# A nanobody against a Saganbacteria plasmid stabilization protein

The surface that this nanobody covered on the plasmid stabilization protein from Saganbacteria ran from an aromatic strand near the N-terminus onto neighbouring helices. Phenylalanines and lysines lay together at one side, and acidic residues surrounded a leucine at the other. All structures and binding outcomes described here were predicted by computation, and none was measured in an experiment.

Target sequence: MIYFFKPSFKRLFKKLQALKRDQVLEAIEALKIVLESKKSIEGLGLKLLSNNIWEIRSSLKDRIIFTFDDEIITFVLVGNHDEVKRYLKNL

Starting nanobody (VHH) sequence: QVQLQESGGGLVQAGGSLRLSCAAAGRTSSLYVMGWFRQAPGKEREFVGTMERLGGRTYYADSVKGRFIISRDNAKNTVYLQMNSLKPEDTAVYYCAADDLPVKRAEQIDYWGQGTQVTVSS

Predicted starting complex, target first:
């Protein structure tokens, strides 16, 4: 697996408070375990949204959006439900 | 603010070994990845290898895999690069790199050291 981070994701990540940044990093680590070992992880919330666009949960209210194609993972956005919905409409 | 300081570069004969060190200072608790890039004359800065804080994951460029070993001393906020079976093609300025995210592309790295020269003579 190859992992990339869009500038949009990095900008949003840097605005998060320390606790939320740690939750995001833990969710990314859990995603890596799932993809590399093919084991499920409870609470990750891995979900296909559209085509090659996926989400995982970093907390009860926050989600991480990424694209997944041909062993390439690109992290695009971290945000709440409304921000994710807006992203999908504005593609 | 994070400051990175490399040490351990120098001149070595082909087939030899060197160990580079990189000490991190400042707000190091946010760092997730530390690692190494290198730049040979006339070339772009290239990925050598990284180590992530959680999970102990290491990633290496194909050109160094099996010869270079990254290790980390979290108590000292220091990452090491053990370079074995060195080749003239390994000649470059080696840069310590660090970031809050597990990035591997030079353009996404926030923190860089000043670089240390490694020269491998045939």

Residues are numbered sequentially along each chain, without an antibody numbering scheme.

In the starting design, CDR3 covered the aromatic and basic region. Its Leu101 lay against target Phe5, Phe9, Lys10 and Phe13, while its Pro102, Val103 and Gln108 gathered around target Phe5. Binder Asp99 and Asp110 formed salt bridges with target lysines. Elsewhere, Tyr32 of CDR1 rested on target Leu25, and Arg57 of CDR2 paired with target Glu29 and Glu36.

A script chose each replacement and applied it to the working design, meaning the best design so far, against which the result was then judged.

## 1. R105I

Predicted affinity increased with R105I in CDR3, and the replacement was kept. Both arginine and isoleucine lay against target Phe4. Elsewhere, binder Arg27 moved away from the similarly charged target Arg21, and binder Arg57 lost its salt bridge to target Glu36. Since the Phe4 contact persisted, the benefit may have come from removing a long, positive side chain near a lysine-rich region.

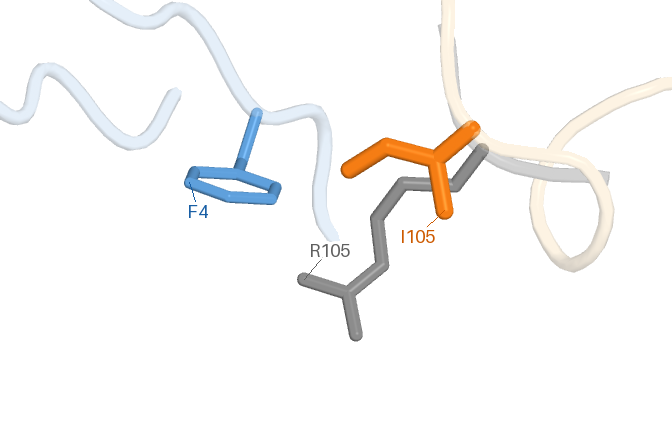
R105I beside target Phe4, with the old side chain in gray, the new one in orange and the target in blue. In every panel, a dashed line is a polar contact in that particular model; the text goes by what most predictions agree on, which may be fewer bonds.

## 2. D100E

The CDR3 replacement D100E increased predicted affinity and entered the working design. Aspartate had touched target Phe13, whereas glutamate, longer by a methylene group, lay against target Lys14. An acid is a plausible neighbour for lysine, but no salt bridge appeared, and the shift in contact did not clearly explain the gain.

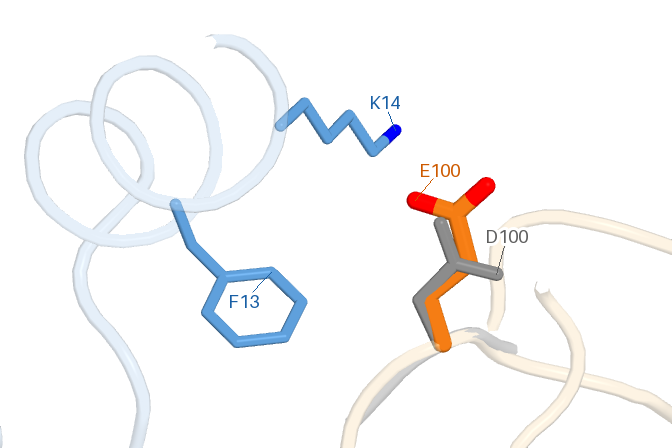
D100E with target Phe13 and Lys14.

## 3. L54Y

With L54Y in CDR2, predicted affinity decreased, so leucine stayed. Leucine had rested against target Glu29. Tyrosine kept that contact and reached target Leu25, while binder Tyr32 gained a hydrogen bond to Glu29. The added contacts may have been outweighed by the cost of shielding a carboxylate from water with a large ring. Binder Arg57 also came close to the like charge of target Lys32.

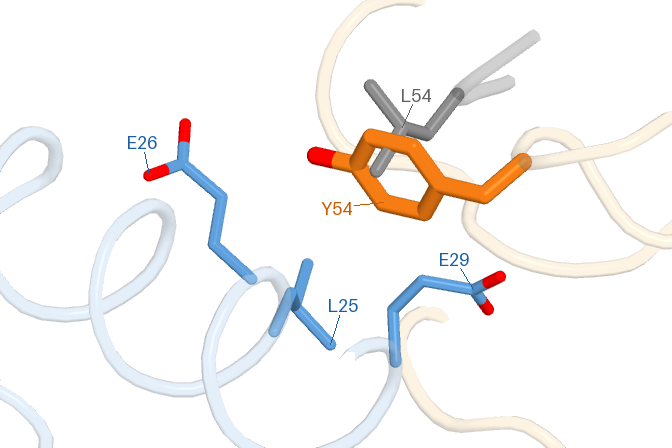
L54Y with target Leu25, Glu26 and Glu29.

## 4. D99G

D99G in CDR3 lowered predicted affinity and was set aside. Aspartate had formed a salt bridge with target Lys10, and glycine made no lasting contact with the target. Loss of the charge pair was the simplest explanation, although glycine may also have loosened the loop.

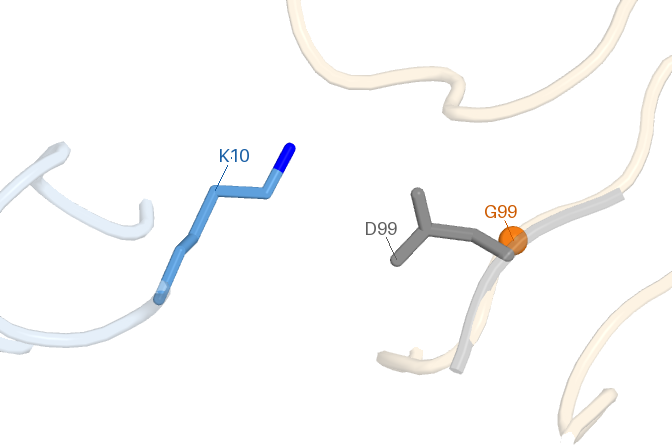
D99G with target Lys10.

## 5. L101F

A large decrease in predicted affinity followed L101F in CDR3, and the working design was unchanged. Leucine had nestled among target Phe5, Phe9, Lys10 and Phe13. Phenylalanine retained these neighbours and extended to target Leu25 and Ile28, so lost contacts could not explain the result. The larger, rigid ring perhaps fitted poorly in a space that suited a branched aliphatic chain.

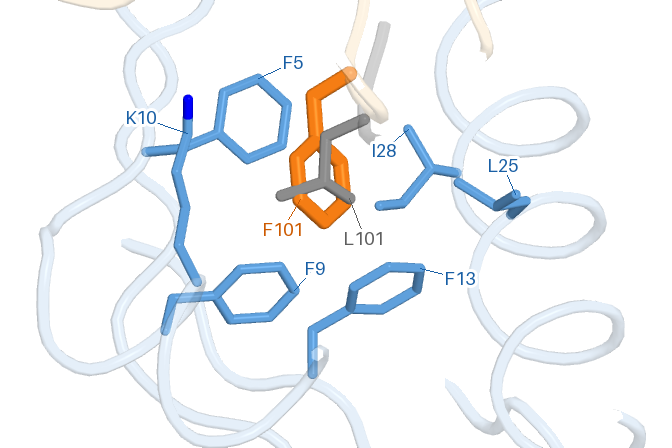
L101F among target Phe5, Phe9, Lys10, Phe13, Leu25 and Ile28.

## 6. L54E

L54E in CDR2 raised predicted affinity and was carried forward with R105I and D100E. Leucine had lain against target Glu29, but glutamate had no persistent partner on the target. The gain may therefore have come from removing an unfavourable contact: a charged side chain could face the solvent and leave the target's carboxylate hydrated.

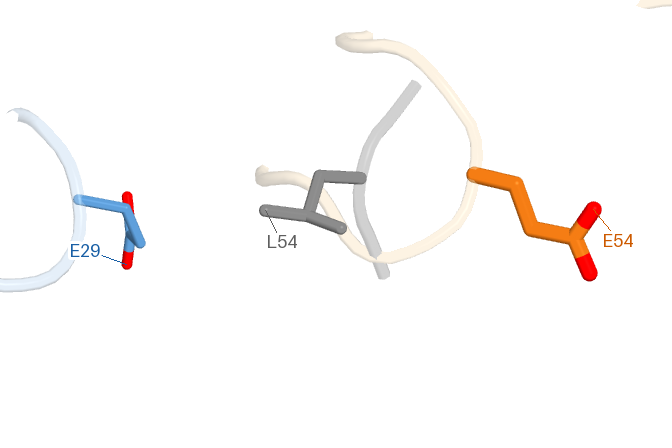
L54E with target Glu29.

## 7. E54I

Predicted affinity decreased sharply with E54I, and glutamate was retained. Isoleucine restored the contact with target Glu29 that glutamate had lacked. Leucine, tyrosine and isoleucine had now all touched this acid and all fared worse than glutamate, which suggested that largely nonpolar bulk was poorly suited to this spot.

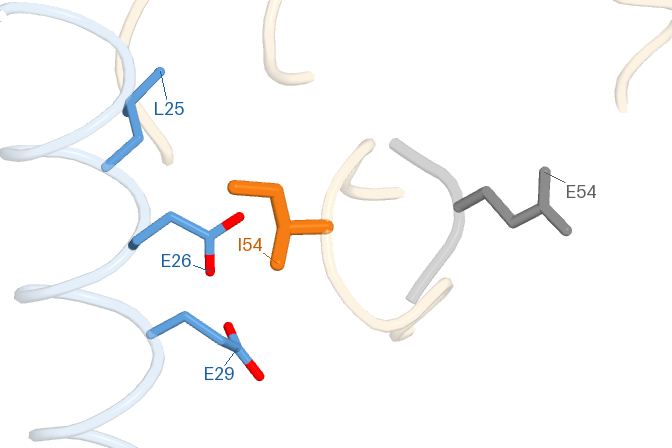
E54I with target Leu25, Glu26 and Glu29, the old binder superimposed on the new pose.

## 8. Y32D

The design carrying Y32D in CDR1 showed a large decrease in predicted affinity and was dropped. Aspartate still touched target Leu25, but a small, charged group was probably a poor substitute for an aromatic ring against leucine. Binder Glu54 also came against target Leu25 and Glu26, and the closeness of the acids may have added repulsion.

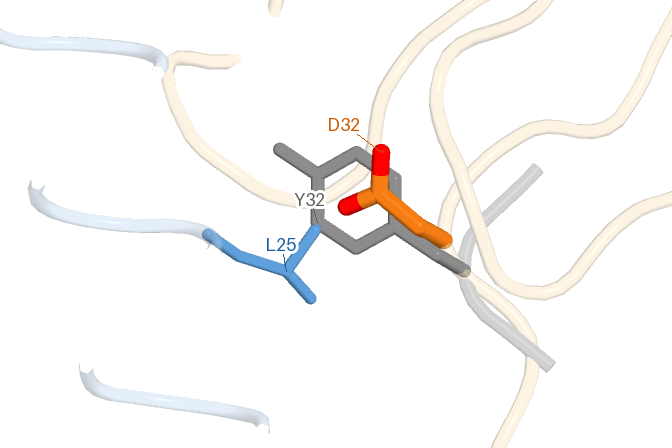
Y32D with target Leu25.

## 9. A106E

A106E in CDR3 left predicted affinity essentially unchanged and was not adopted. Neither alanine nor glutamate engaged the target consistently, as would be expected of a position outside the interface. Binder Glu100 gained a contact with target Phe13, without evident benefit.

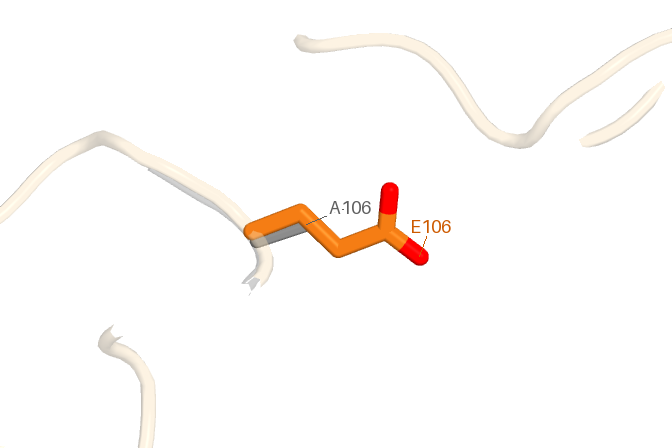
A106E, with no target residue near enough to be drawn.

## 10. Q108L

Q108L in CDR3 greatly decreased predicted affinity, so glutamine remained. Glutamine had lain against target Phe4 and Phe5 and hydrogen-bonded to the Phe5 backbone, while its own backbone bonded to target Lys10. With leucine, the nanobody could not be placed reliably on the target. Leucine is similar in size but has no amide, which pointed to the side-chain hydrogen bond as a likely anchor.

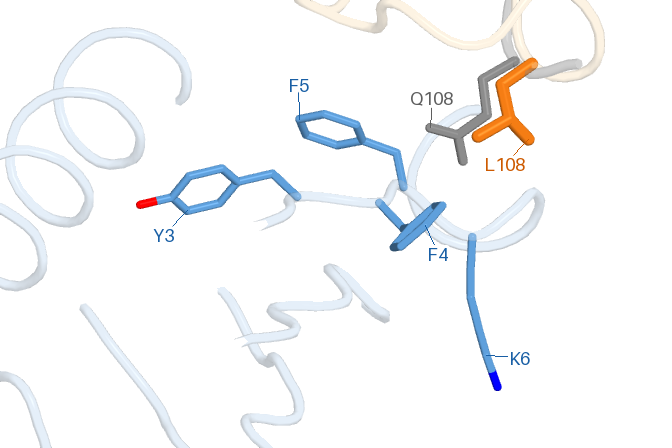
Q108L superimposed on the earlier design's pose, with target Tyr3, Phe4, Phe5 and Lys6.

## 11. V103F

Predicted affinity fell steeply with V103F in CDR3, and the replacement was discarded. Valine had sat against target Phe5, alongside binder Leu101, Pro102 and Gln108. The phenylalanine design gave no dependable binding geometry, so its contacts could not be read. Crowding of this closely assembled group was one possible cause.

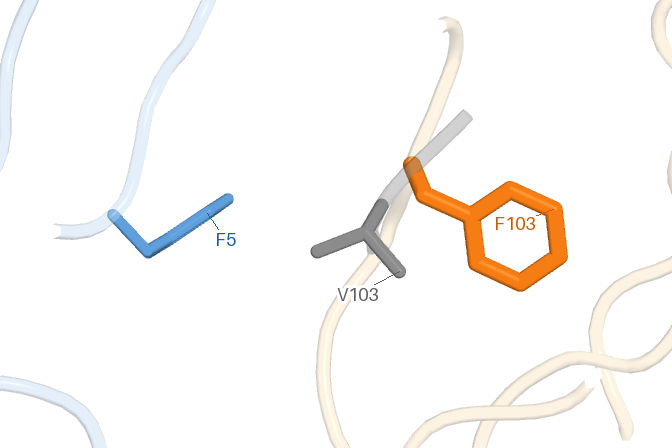
V103F with target Phe5.

## 12. D110V

The CDR3 replacement D110V brought a large decrease in predicted affinity and was not kept. Aspartate had formed salt bridges with target Lys10 and Lys14, whereas valine found no regular partner. Binder Asp99 also lost its bridge to target Lys10, and binder Gln108 its packing against target Phe5. A nonpolar residue here seemed to unsettle neighbouring parts of the interface.

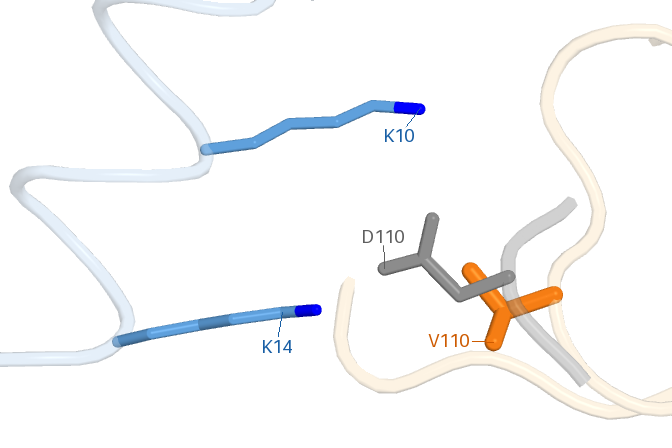
D110V with target Lys10 and Lys14.

## 13. D110S

With D110S, predicted affinity stayed about the same, and the working design kept aspartate. Serine gave up the salt bridges to target Lys10 and Lys14 but formed a hydrogen bond to Lys10, and binder Glu100 gained contact with target Phe13. Set beside valine, serine suggested that a polar partner for Lys10 mattered more here than a full negative charge.

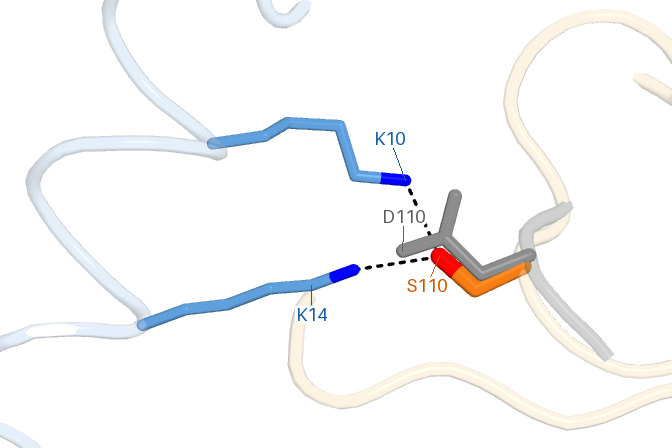
D110S with target Lys10 and Lys14.

## 14. E100D

The reversion E100D made no appreciable difference to predicted affinity, so glutamate stayed. In the working design, Glu100 now only grazed target Phe13, Lys14 and Leu25, while aspartate settled against Phe13. The advantage of glutamate in design 2 was thus no longer apparent. It may have depended on the rest of the binder, which had since acquired L54E.

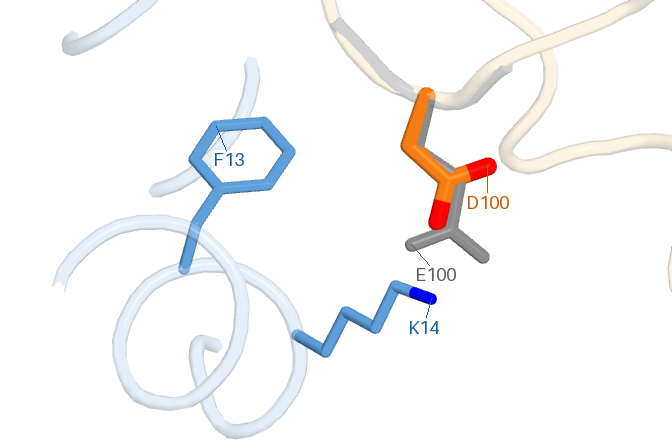
E100D with target Phe13 and Lys14.

## 15. R53P

Predicted affinity decreased when R53P was introduced into CDR2, and arginine was retained. Arginine had formed a salt bridge with target Asp22, whereas proline made no sustained contact. The lost charge pair probably contributed, and proline's restricted backbone may also have altered the loop.

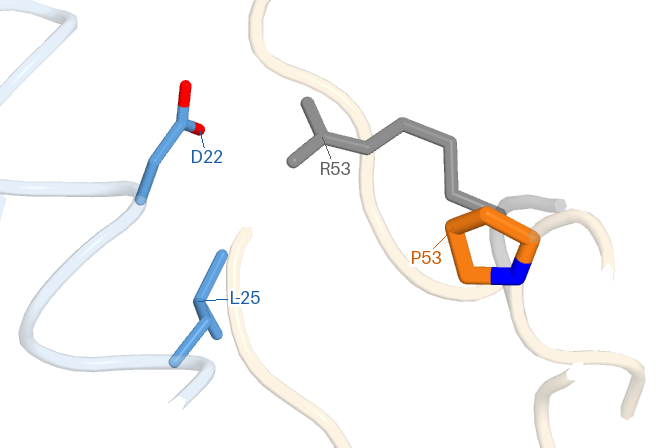
R53P with target Asp22 and Leu25.

## 16. I105E

I105E left predicted affinity roughly level, and isoleucine stayed in place. Glutamate lay against target Phe4 as isoleucine had, although binder Gln108 lost its packing against target Phe5. Because an acid served about as well as a hydrophobic residue, the gain in design 1 more likely reflected the removal of arginine than a special fit of isoleucine.

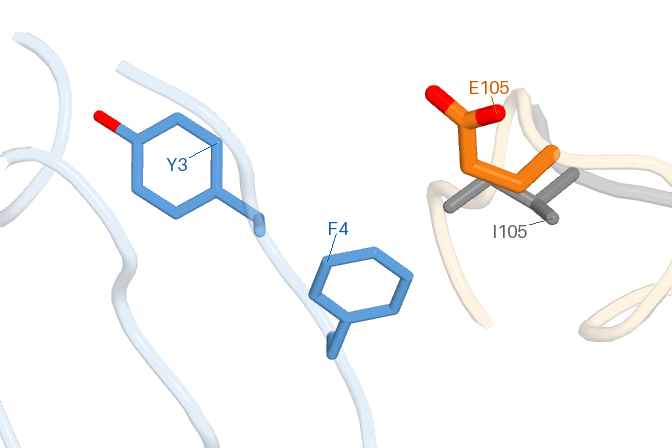
I105E with target Tyr3 and Phe4.

## 17. Q108F

A steep decrease in predicted affinity accompanied Q108F, which was rejected. Glutamine had combined contact with target Phe4 and Phe5 with hydrogen bonding, and the phenylalanine design had no trustworthy bound arrangement. Even beside aromatic target residues, a ring apparently could not replace the amide's bond to the Phe5 backbone.

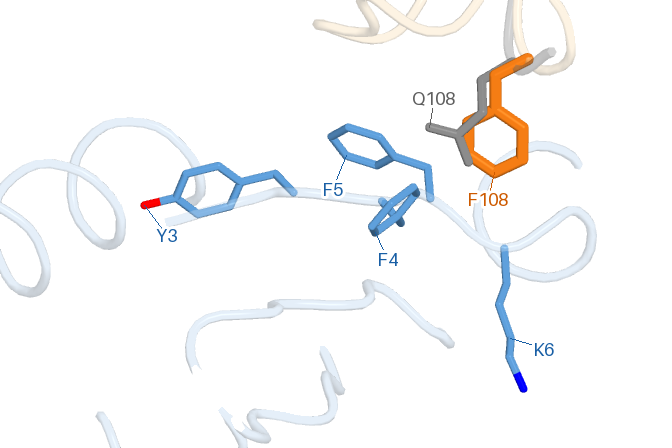
Q108F superimposed on the earlier design's pose, with target Tyr3, Phe4, Phe5 and Lys6.

## 18. Q108W

Q108W decreased predicted affinity by a wide margin, leaving the working design as it was. Glutamine's contacts with target Phe4, Phe5 and Lys10 again gave way to an uncertain placement of the nanobody. Tryptophan can donate a hydrogen bond, but its bulky indole probably could not reproduce the geometry of a slender amide against the strand.

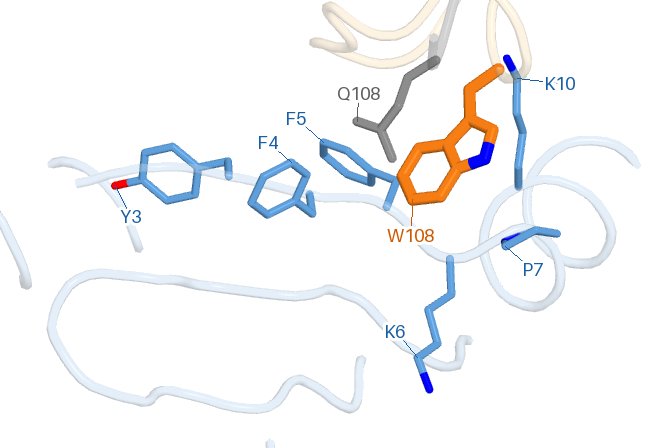
Q108W with target Tyr3, Phe4, Phe5, Lys6, Pro7 and Lys10.

## The final design and the target's preferences

The best design overall was design 6, carrying L54E+D100E+R105I. Its predicted affinity was far higher than that of the starting nanobody, and its interface was modelled with confidence.

Final sequence: QVQLQESGGGLVQAGGSLRLSCAAAGRTSSLYVMGWFRQAPGKEREFVGTMEREGGRTYYADSVKGRFIISRDNAKNTVYLQMNSLKPEDTAVYYCAADELPVKIAEQIDYWGQGTQVTVSS

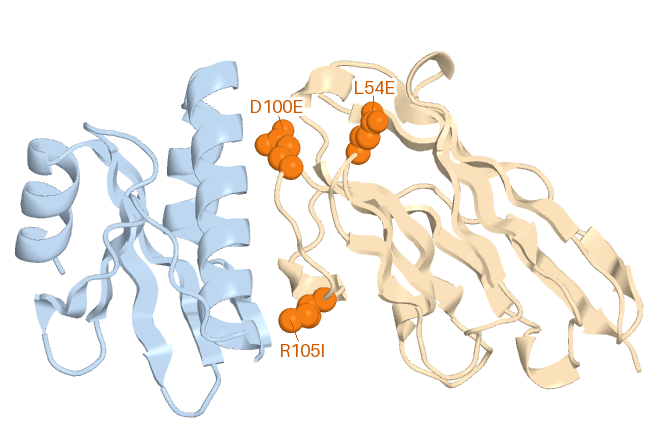
The whole final complex, with the target in pale blue, the binder in pale orange and the side chains that differ from the start as orange spheres.

The predictions favoured a closely fitted CDR3 around target Phe5 and its neighbours. Binder Leu101 and Val103 supplied aliphatic side chains of modest size, and phenylalanine was strongly disfavoured at either position. Binder Pro102 shared this surface but was never varied. At binder position 108, glutamine, with its hydrogen bond to the target's strand, was much preferred to leucine, phenylalanine or tryptophan.

Around this core, the predictions favoured polar partners for the target's charges: aspartate at binder position 99 for target Lys10, aspartate or serine rather than valine at position 110 for the same lysine, and arginine at position 53 for target Asp22. Binder Arg57 paired with target Glu29 and Glu36 in the final model, although its contribution was not tested. Against target Leu25, binder Tyr32 was much preferred to aspartate.

The predicted gains came from outside the core. Binder position 54 favoured a glutamate that stayed clear of target Glu29 over nonpolar or aromatic side chains that touched it, and position 105 favoured isoleucine or glutamate over arginine. Position 100 accepted either acid in the final design, and position 106 accepted alanine or glutamate. Overall, the predictions favoured preserving the core's shape and hydrogen bonds, keeping hydrophobic bulk off the acidic helix surface, and avoiding larger side chains whose only merit was to touch more of the target.